The target is an N-acetyltransferase from Enterococcus avium: MAIDKEIDYMINEKLMYESLVNYYAKKLGISYRKSEVLKENEHVGFVCLNENDEAVGRLNGEINYISYSCHVEGLFVEPEARGAGTGRKLLLEFESIAQKKGCIMSFVETTTNSAPEFYEKLGYSLIGTIADYPIANETFYLYKKRLEEVN

The starting binder is a 66-residue minibinder: MRVLQIPSDPRDAVPFALDLAERVAKHLREAVEAGAPIEKIRRQRKAVRESLDEADAILDEIERKS

Here is the predicted structure of the unmutated complex.
């Protein structure tokens, strides 16, 4: 019986992807460079400015070049700017940039009390919810949206 | 109202944040000269601080990289 060492999850995940990619490349008889397949995720940020150049909203997102998907990490709109389409503008701009970079799927994870209708009105579909996660009396929501490919 | 993408390279993101601070500071100066209400002046002063804080956060990130 082998004694396994505890492995850091992030290192193990990277090594697993490398192993899977190399295995299938060999099986299919193709060749590629490691950097082309294991391109690191790209973090992108956006700020929405009002007429006085004040930041009234921000979006942080992530682009995954292995799965060609993007993920909203955070979206915040100042209370004074809510109801004016600020969040919509931020999200649509992020999706546009992600689509140009090859993303075909967008994911959103939210645990805020913000209305789920916001994402649904922008074309997102609810995948599922988890009650009392990550903390009691909050609900975790996972949404997806397929980004239309233009060719 | 408009959306801008923050440069992904931290070395470009610092000038971006500083440029934003400069633009908001110009609006603040104009508001003071025009006799704008104090609450507007305070809001714009806060926006200048927030832009500079963002630049500092980016500089901190660059420093940790070394």
């Amino acid at each position: 019986m082998a004694i396994d060492k505890e492995i850091d999850y992030m290192i193990n995940e990277k090594l697993m992807y490398e192993s899977l990619v190399n295995y299938y490349a060999k099986k299919l008889g193709i060749s590629y460079r490691k950097s082309e397949v294991l391109k690191e995720n790209e973090h992108v940020g956006f700020v929405c400015l009002n007429e006085n150049d004040e930041a009234v909203g921000r979006l942080n997102g992530e682009i995954n070049y292995i799965s060609y998907s993007c993920h909203v990490e955070g979206l915040f709109v100042e209370p004074e700017a809510r109801g004016a389409g600020t969040g919509r503008k931020l999200l649509l701009e992020f999706e546009s940039i992600a689509q140009k970079k090859g993303c075909i799927m967008s994911f959103v994870e939210t645990t805020t009390n913000s209305a789920p209708e916001f994402y649904e009105k922008l074309g997102y579909s609810l995948i599922g919810t988890i009650a009392d996660y990550p903390i009691a009396n909050e609900t975790f929501y996972l949404y997806k949206k397929r980004l239309e490919e233009v060719n | 109202m408009r959306v801008l993408q923050i440069p992904s390279d931290p070395r470009d993101a610092v000038p971006f944040a500083l440029d934003l601070a400069e633009r908001v500071a110009k609006h603040l100066r104009e508001a003071v000269e025009a006799g704008a209400p104090i609450e507007k002046i305070r809001r714009q002063r806060k926006a200048v601080r927030e832009s500079l804080d963002e630049a500092d956060a980016i500089l901190d990130e660059i420093e940790r990289k070394s």

The site centers on an exposed strand edge of the target, from Gly45 to Leu49. The binder's N-terminal strand pairs with it through backbone hydrogen bonds and also reaches a target helix bearing Lys89, Leu90 and Glu93. The binder's two helices lie over target Val47, Leu49, Arg58 and the loop from Asn52 to Glu54. All structures and outcomes here are computed predictions, plausible but untested by experiment.

Each trial alters the best design so far, called the incumbent. The first replacement is E54K, in the binder's second helix, where its Glu54 forms a salt bridge with target Arg58. Compared with the incumbent, E54K produces equivalent predicted binding and is not kept. The lysine puts a positive charge near Arg58 with no evident penalty, which suggests that this bridge contributes little.

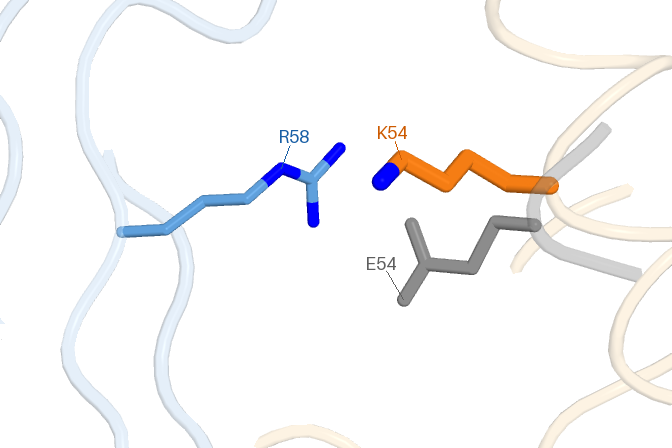
E54K beside target Arg58, with the old side chain in gray, the new one in orange and target residues in blue. Here and below, any dashes link polar atoms that lie close in one sampled model; the text goes by what most predictions agree on, which may be fewer bonds.

Trial 2 makes A47H in the same helix, where binder Ala47 only grazes target Glu54. With this variant, the binder is predicted to hold the target about as before, so alanine stays. The histidine rests against target Glu54, but added contact with a flexible, charged side chain seems to be worth little.

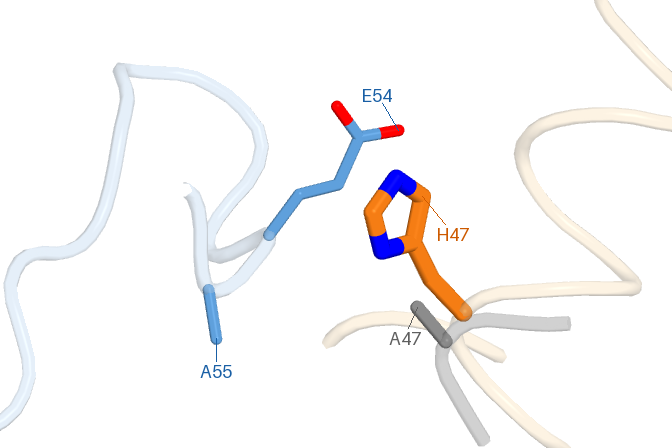
A47H with target Glu54 and Ala55.

Trial 3 combines A47L and E54Y, replacing the alanine near target Glu54 and the glutamate paired with target Arg58. For this variant, predicted affinity falls, and the incumbent stands. The model finds no reliable placement for the binder, so there are no new contacts to interpret. Two bulky, uncharged side chains may suit this charged surface poorly, but their effects cannot be separated.

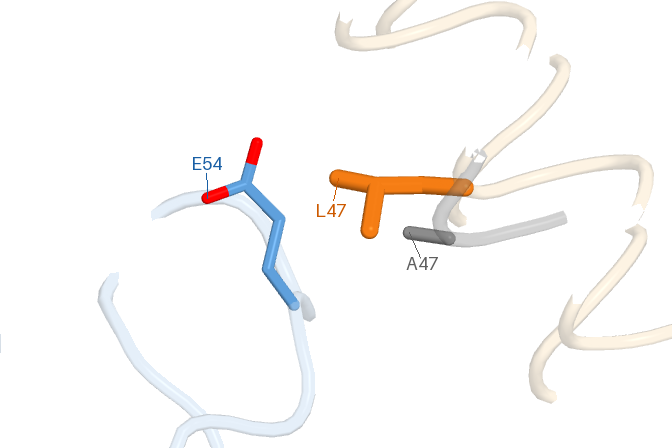
A47L with target Glu54.

Trial 4 makes L20V in the first helix, where binder Leu20 packs against target Leu49. The replacement produces much the same modelled binding as the incumbent and is set aside. The shorter valine only brushes target Leu49 and Asp53, so a snug fit here appears to be optional.

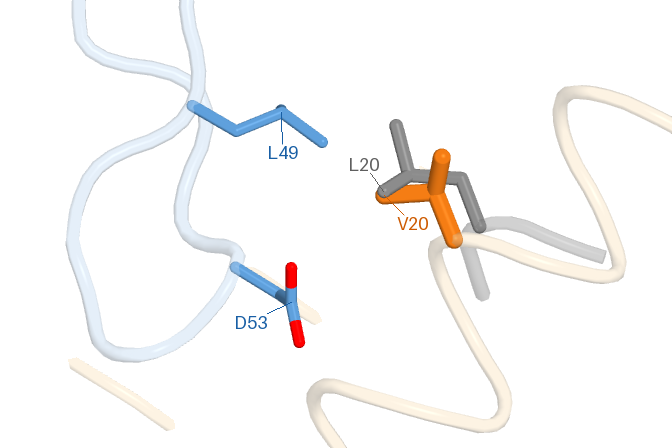
L20V with target Leu49 and Asp53.

Trial 5 replaces the same leucine, the neighbor of target Leu49, with L20F. Once phenylalanine is in place, the binder is predicted to bind far more loosely, and leucine is retained. No dependable arrangement of the complex emerges. The space between helix and target probably accepts a smaller side chain but has no room for a rigid ring.

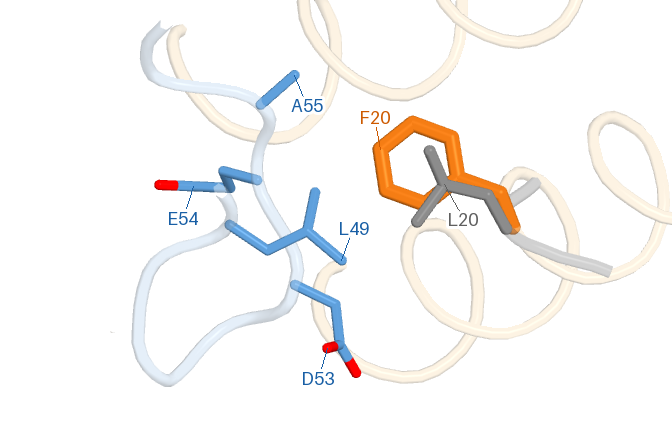
L20F with target Leu49, Asp53, Glu54 and Ala55.

Trial 6 makes L4E in the binder's strand, where Leu4 shares a backbone hydrogen bond with target Val47 and lies against Leu49. Predicted affinity rises, and this variant becomes the incumbent. Glu4 keeps both contacts, while binder Arg2 and Ser8 gain hydrogen bonds to the backbones of target Asn50 and His43, respectively. Glutamate may settle the strand by laying its methylene groups on Leu49 and leaving its charged tip in water, although its own contacts do not explain the gain.

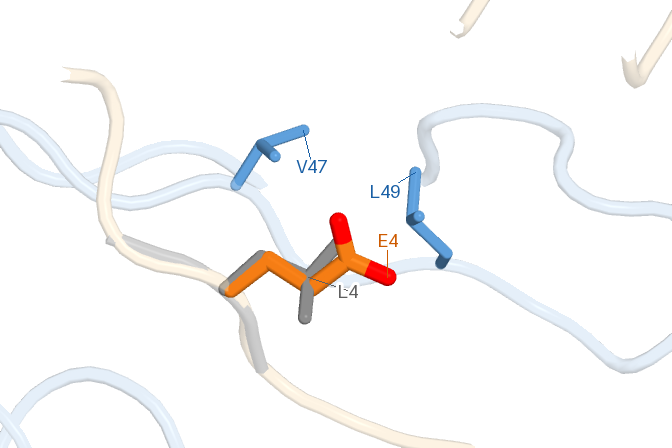
L4E with target Val47 and Leu49.

Trial 7 makes V3A. Binder Val3 sits between the target's strand and helix, touching Phe46, Cys48, Lys89, Leu90 and Glu93. The replacement produces much looser predicted binding and is discarded. Alanine reaches only Lys89, so it likely leaves a largely hydrophobic pocket unfilled. Valine's branched side chain also favors a strand conformation, which may add to the difference.

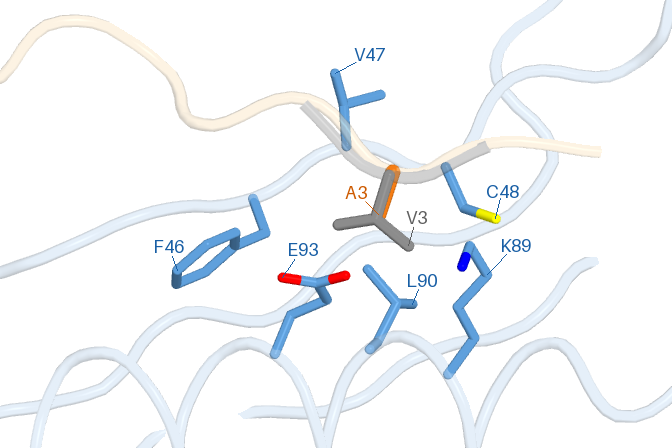
V3A with target Phe46, Cys48, Lys89, Leu90 and Glu93.

Trial 8 makes Q5N, where binder Gln5 lies against the ring of target Phe46. With asparagine, the binder is expected to bind more loosely, so glutamine remains. Asn5 still touches Phe46, but the bond from binder Ser8 to target His43 disappears. The two amides differ by one methylene group, and the longer one may cover the ring better and sit more comfortably in a strand.

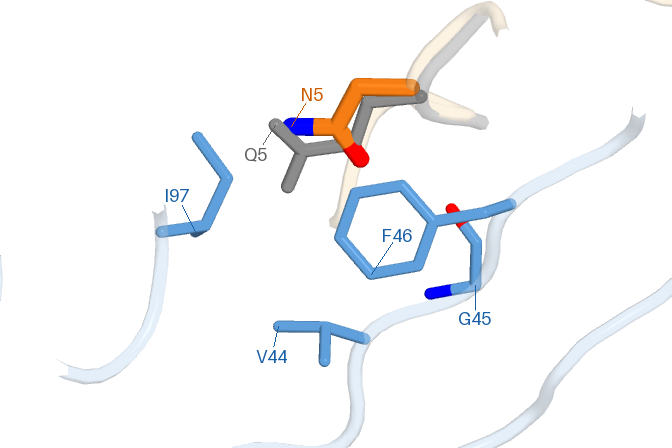
Q5N with target Val44, Gly45, Phe46 and Ile97.

Trial 9 makes V3E, returning to the valine in the pocket between target Phe46 and Leu90. Predicted affinity falls sharply, and valine stays. The glutamate touches Phe46, Leu90 and Glu93, bringing its negative charge close to that of Glu93. The binder shifts, its Ile6 leaves target Val47, and its Ser8 loses the bond to His43. Charge repulsion and the cost of burying a carboxylate are the likely causes.

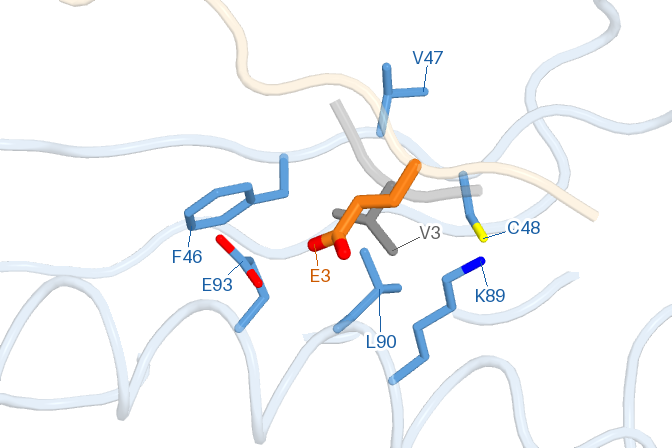
V3E with target Phe46, Cys48, Lys89, Leu90 and Glu93.

Trial 10 makes E4D, where binder Glu4 pairs with the backbone of target Val47 and rests on Leu49. Compared with the incumbent, E4D produces far looser modelled binding and is dropped. Aspartate keeps the backbone bond but no longer reaches Leu49, and the bonds to target Asn50 and His43 are lost. Negative charge alone is therefore unlikely to be what this position needs. Length probably matters, as may aspartate's poor fit to strands.

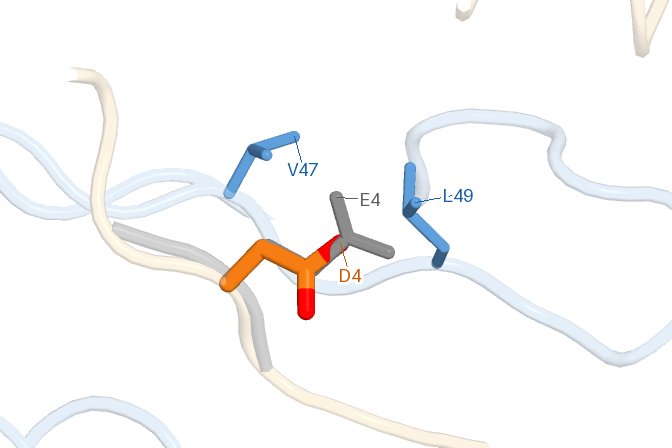
E4D with target Val47 and Leu49.

Trial 11 makes I6L just past the binder's strand. Ile6 forms a backbone hydrogen bond with target Gly45 and packs against Gly45, Phe46 and Val47. With leucine, the binder is predicted to bind more loosely, so the incumbent holds. Leu6 keeps the same partners, though binder Ser8 loses its bond to target His43. The contacts explain little, but moving the side chain's branch point may spoil a close fit.

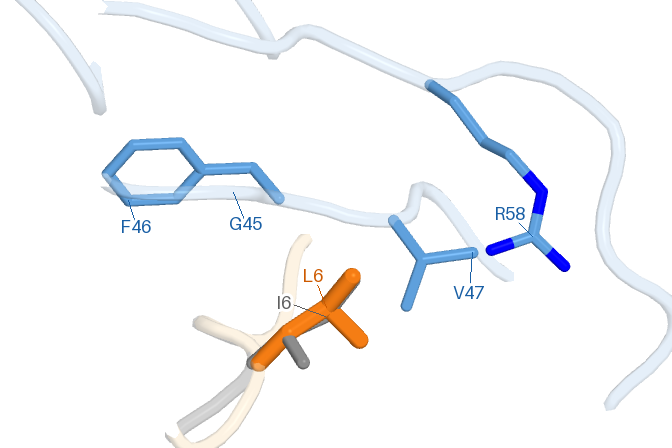
I6L with target Gly45, Phe46, Val47 and Arg58.

Trial 12 makes R2K. Binder Arg2 pairs with the backbone of target Leu49, lies on that residue, bonds to the Asn50 backbone and forms a salt bridge with Asp53. Predicted affinity stays about level, and arginine is kept. Lysine retains only the backbone pairing. Elsewhere, binder Gln44 gains a hydrogen bond to target Glu54, while binder Ile6 and Ser8 lose touch with target Val47 and His43. A positive charge near the acidic loop may be enough, even without arginine's particular contacts.

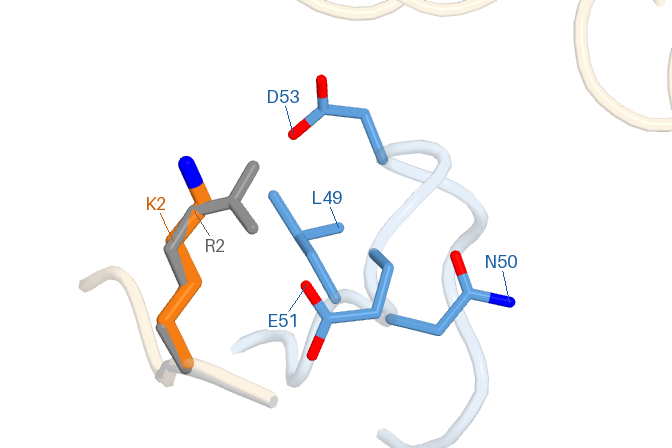
R2K with target Leu49, Asn50, Glu51 and Asp53.

Trial 13 makes A17F in the first helix, where binder Ala17 has no consistent contact with the target. The replacement produces tighter predicted binding and joins L4E in the incumbent. Phe17 only skims target Arg58, but binder Ile6 now packs against that arginine too. With so little direct contact, the ring may help mainly by filling space beside the interface and supporting its neighbors.

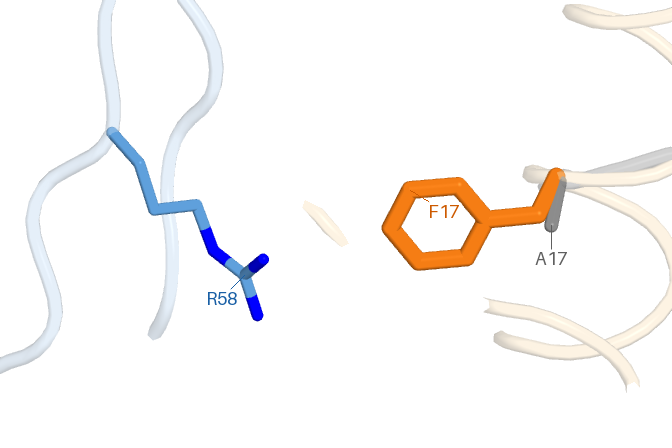
A17F with target Arg58.

Trial 14 makes R2D. In the current incumbent, binder Arg2 pairs with and rests on target Leu49 and bridges to Asp53. With aspartate, the binder is predicted to bind more loosely, and the replacement is rejected. Only the backbone pairing survives at this position, although binder Met1 gains contact with target Leu49 and Asn50. Lysine also lacked the salt bridge yet cost nothing evident, so the likelier problem is a negative charge facing target Glu51 and Asp53.

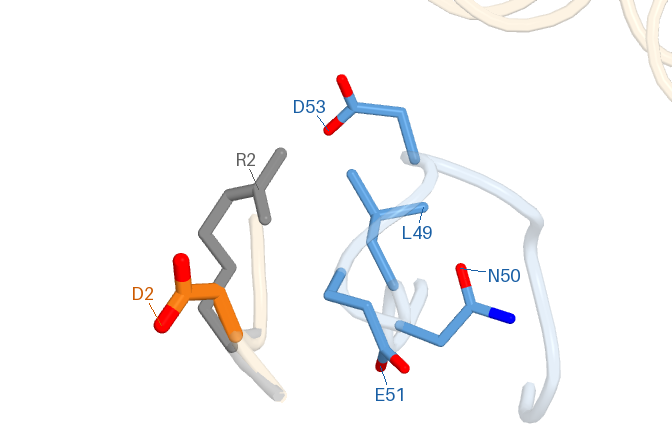
R2D with target Leu49, Asn50, Glu51 and Asp53.

Trial 15 makes I6S, where binder Ile6 bonds to the backbone of target Gly45 and touches Gly45, Phe46, Val47 and Arg58. Modelled affinity falls steeply, so isoleucine stays. Serine keeps the backbone bond and adds another to Gly45, but gives up all the packing. Binder Phe17 takes the place of Phe16 against target Val47, and binder Glu4 and Glu50 approach the like charges of target Asp53 and Glu78. An extra hydrogen bond apparently cannot make up for a well-fitted hydrophobic side chain.

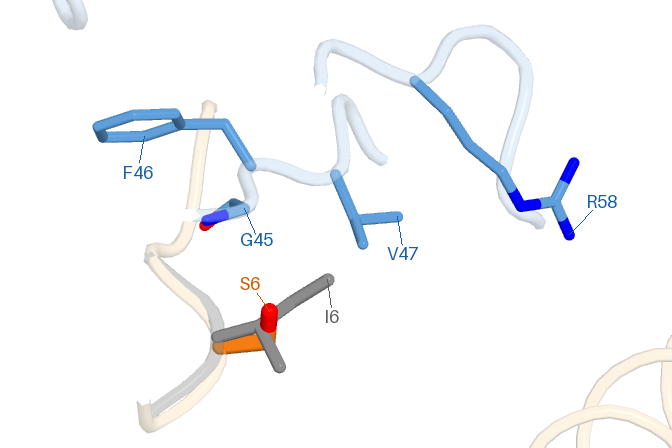
I6S with target Gly45, Phe46, Val47 and Arg58.

Trial 16 makes R43K in the second helix, where binder Arg43 forms a salt bridge with target Glu54. The replacement produces equivalent computed binding, leaving the incumbent unchanged. Lysine forms the same bridge, which suggests that either long, basic side chain can serve here.

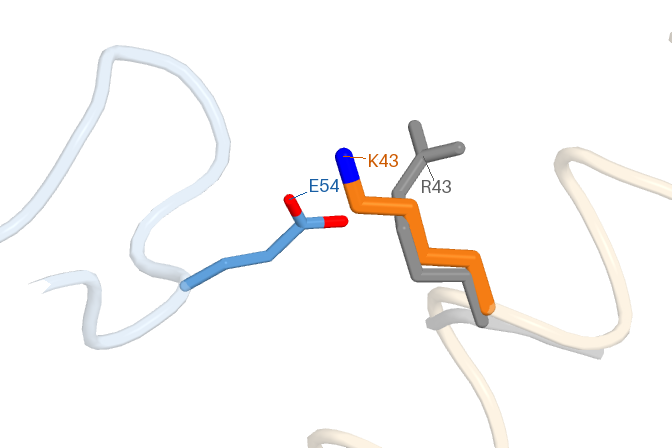
R43K with target Glu54.

Trial 17 combines R2A and R23N. Both binder arginines form salt bridges with target Asp53, Arg2 from the strand, where it also lies on Leu49, and Arg23 from the first helix. With both replaced, the binder is expected to bind far more loosely, and the pair is discarded. Ala2 keeps only its backbone bond to Leu49, while Asn23 touches Asp53 without a charge to offer. Stripping positive charge from around Asp53 is a plausible cause, though neither replacement can be assigned the loss alone.

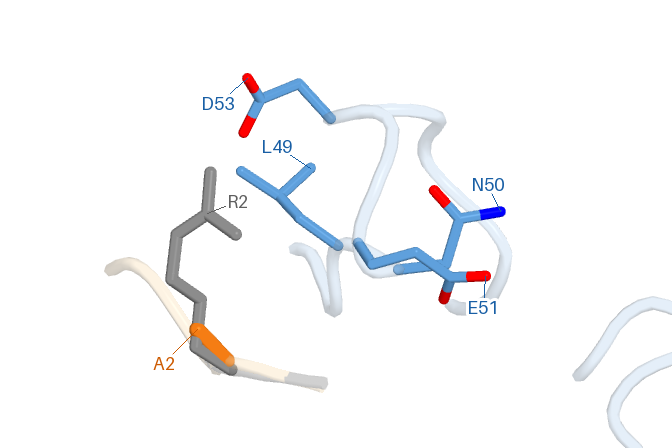
R2A with target Leu49, Asn50, Glu51 and Asp53.

Trial 18 makes E4P, again replacing the glutamate that pairs with target Val47 and lies on Leu49. Predicted affinity falls, and glutamate remains. Proline keeps a backbone bond to Val47 and packs against both Val47 and Leu49, but binder Arg2 comes away from Leu49 and Ile6 from target Arg58. Its ring constrains the backbone and removes an amide hydrogen, which may distort the strand enough to outweigh the local packing.

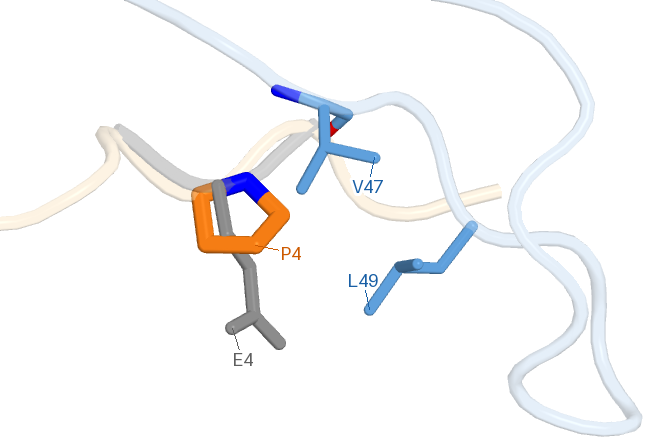
E4P with target Val47 and Leu49.

Trial 19 combines V24N and V48Y. Binder Val24, in the first helix, rests on target Asp53, while binder Val48, in the second, has no lasting target contact. Together they produce tighter predicted binding, and the variant becomes the incumbent. Asn24 forms a hydrogen bond to the backbone of Asp53, and Tyr48 remains out of steady contact. Binder Arg43 and Gln44 now pack against target Glu54, and Gln44 bonds to the Asn52 backbone, while binder Leu20 loses contact with Asp53. Asparagine may suit the polar loop better, and tyrosine may adjust how the helices sit, but the credit cannot be divided.

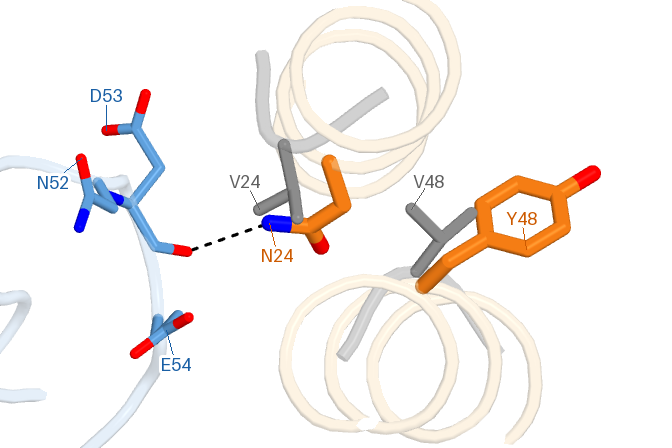
V24N and V48Y with target Asn52, Asp53 and Glu54.

This is the best design overall, carrying L4E, A17F, V24N and V48Y. It is predicted to bind far more tightly than the starting binder, with a confidently modelled interface.

Its sequence is: MRVEQIPSDPRDAVPFFLDLAERNAKHLREAVEAGAPIEKIRRQRKAYRESLDEADAILDEIERKS

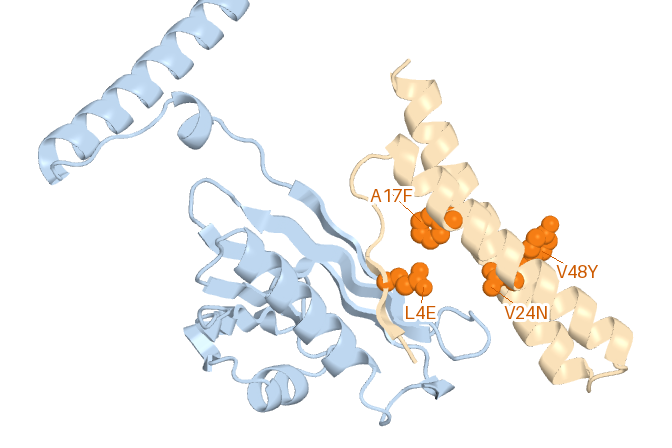
The whole final complex, with the target in pale blue, the binder in pale orange and side chains that differ from the start as orange spheres.

Against this target, the predictions favor a strand that pairs with the backbone of Gly45, Val47 and Leu49, anchored by branched hydrophobic side chains. On the binder, that means valine at position 3, in the pocket by target Phe46 and Leu90, and isoleucine at 6, over target Gly45 and Phe46. Between them, the longer polar side chains do best: glutamate at 4, reaching target Leu49, and glutamine at 5, on target Phe46. In the first helix, the predictions favor phenylalanine at 17 and leucine or valine at 20.

Around the target's acidic loop, they favor positive and polar partners: arginine or lysine at binder positions 2 and 43, arginine at 23 (tested only together with position 2), and asparagine at 24 combined with tyrosine at 48. Binder positions 47 and 54 each tolerate a polar replacement without gain, but fare worse as leucine and tyrosine together.

The predictions disfavor shrinking either hydrophobic anchor, swapping leucine in at 6, placing an acid at 2 or 3, shortening the side chain at 4 or 5, putting proline in the strand, forcing an aromatic ring into position 20, and removing both arginines that face target Asp53.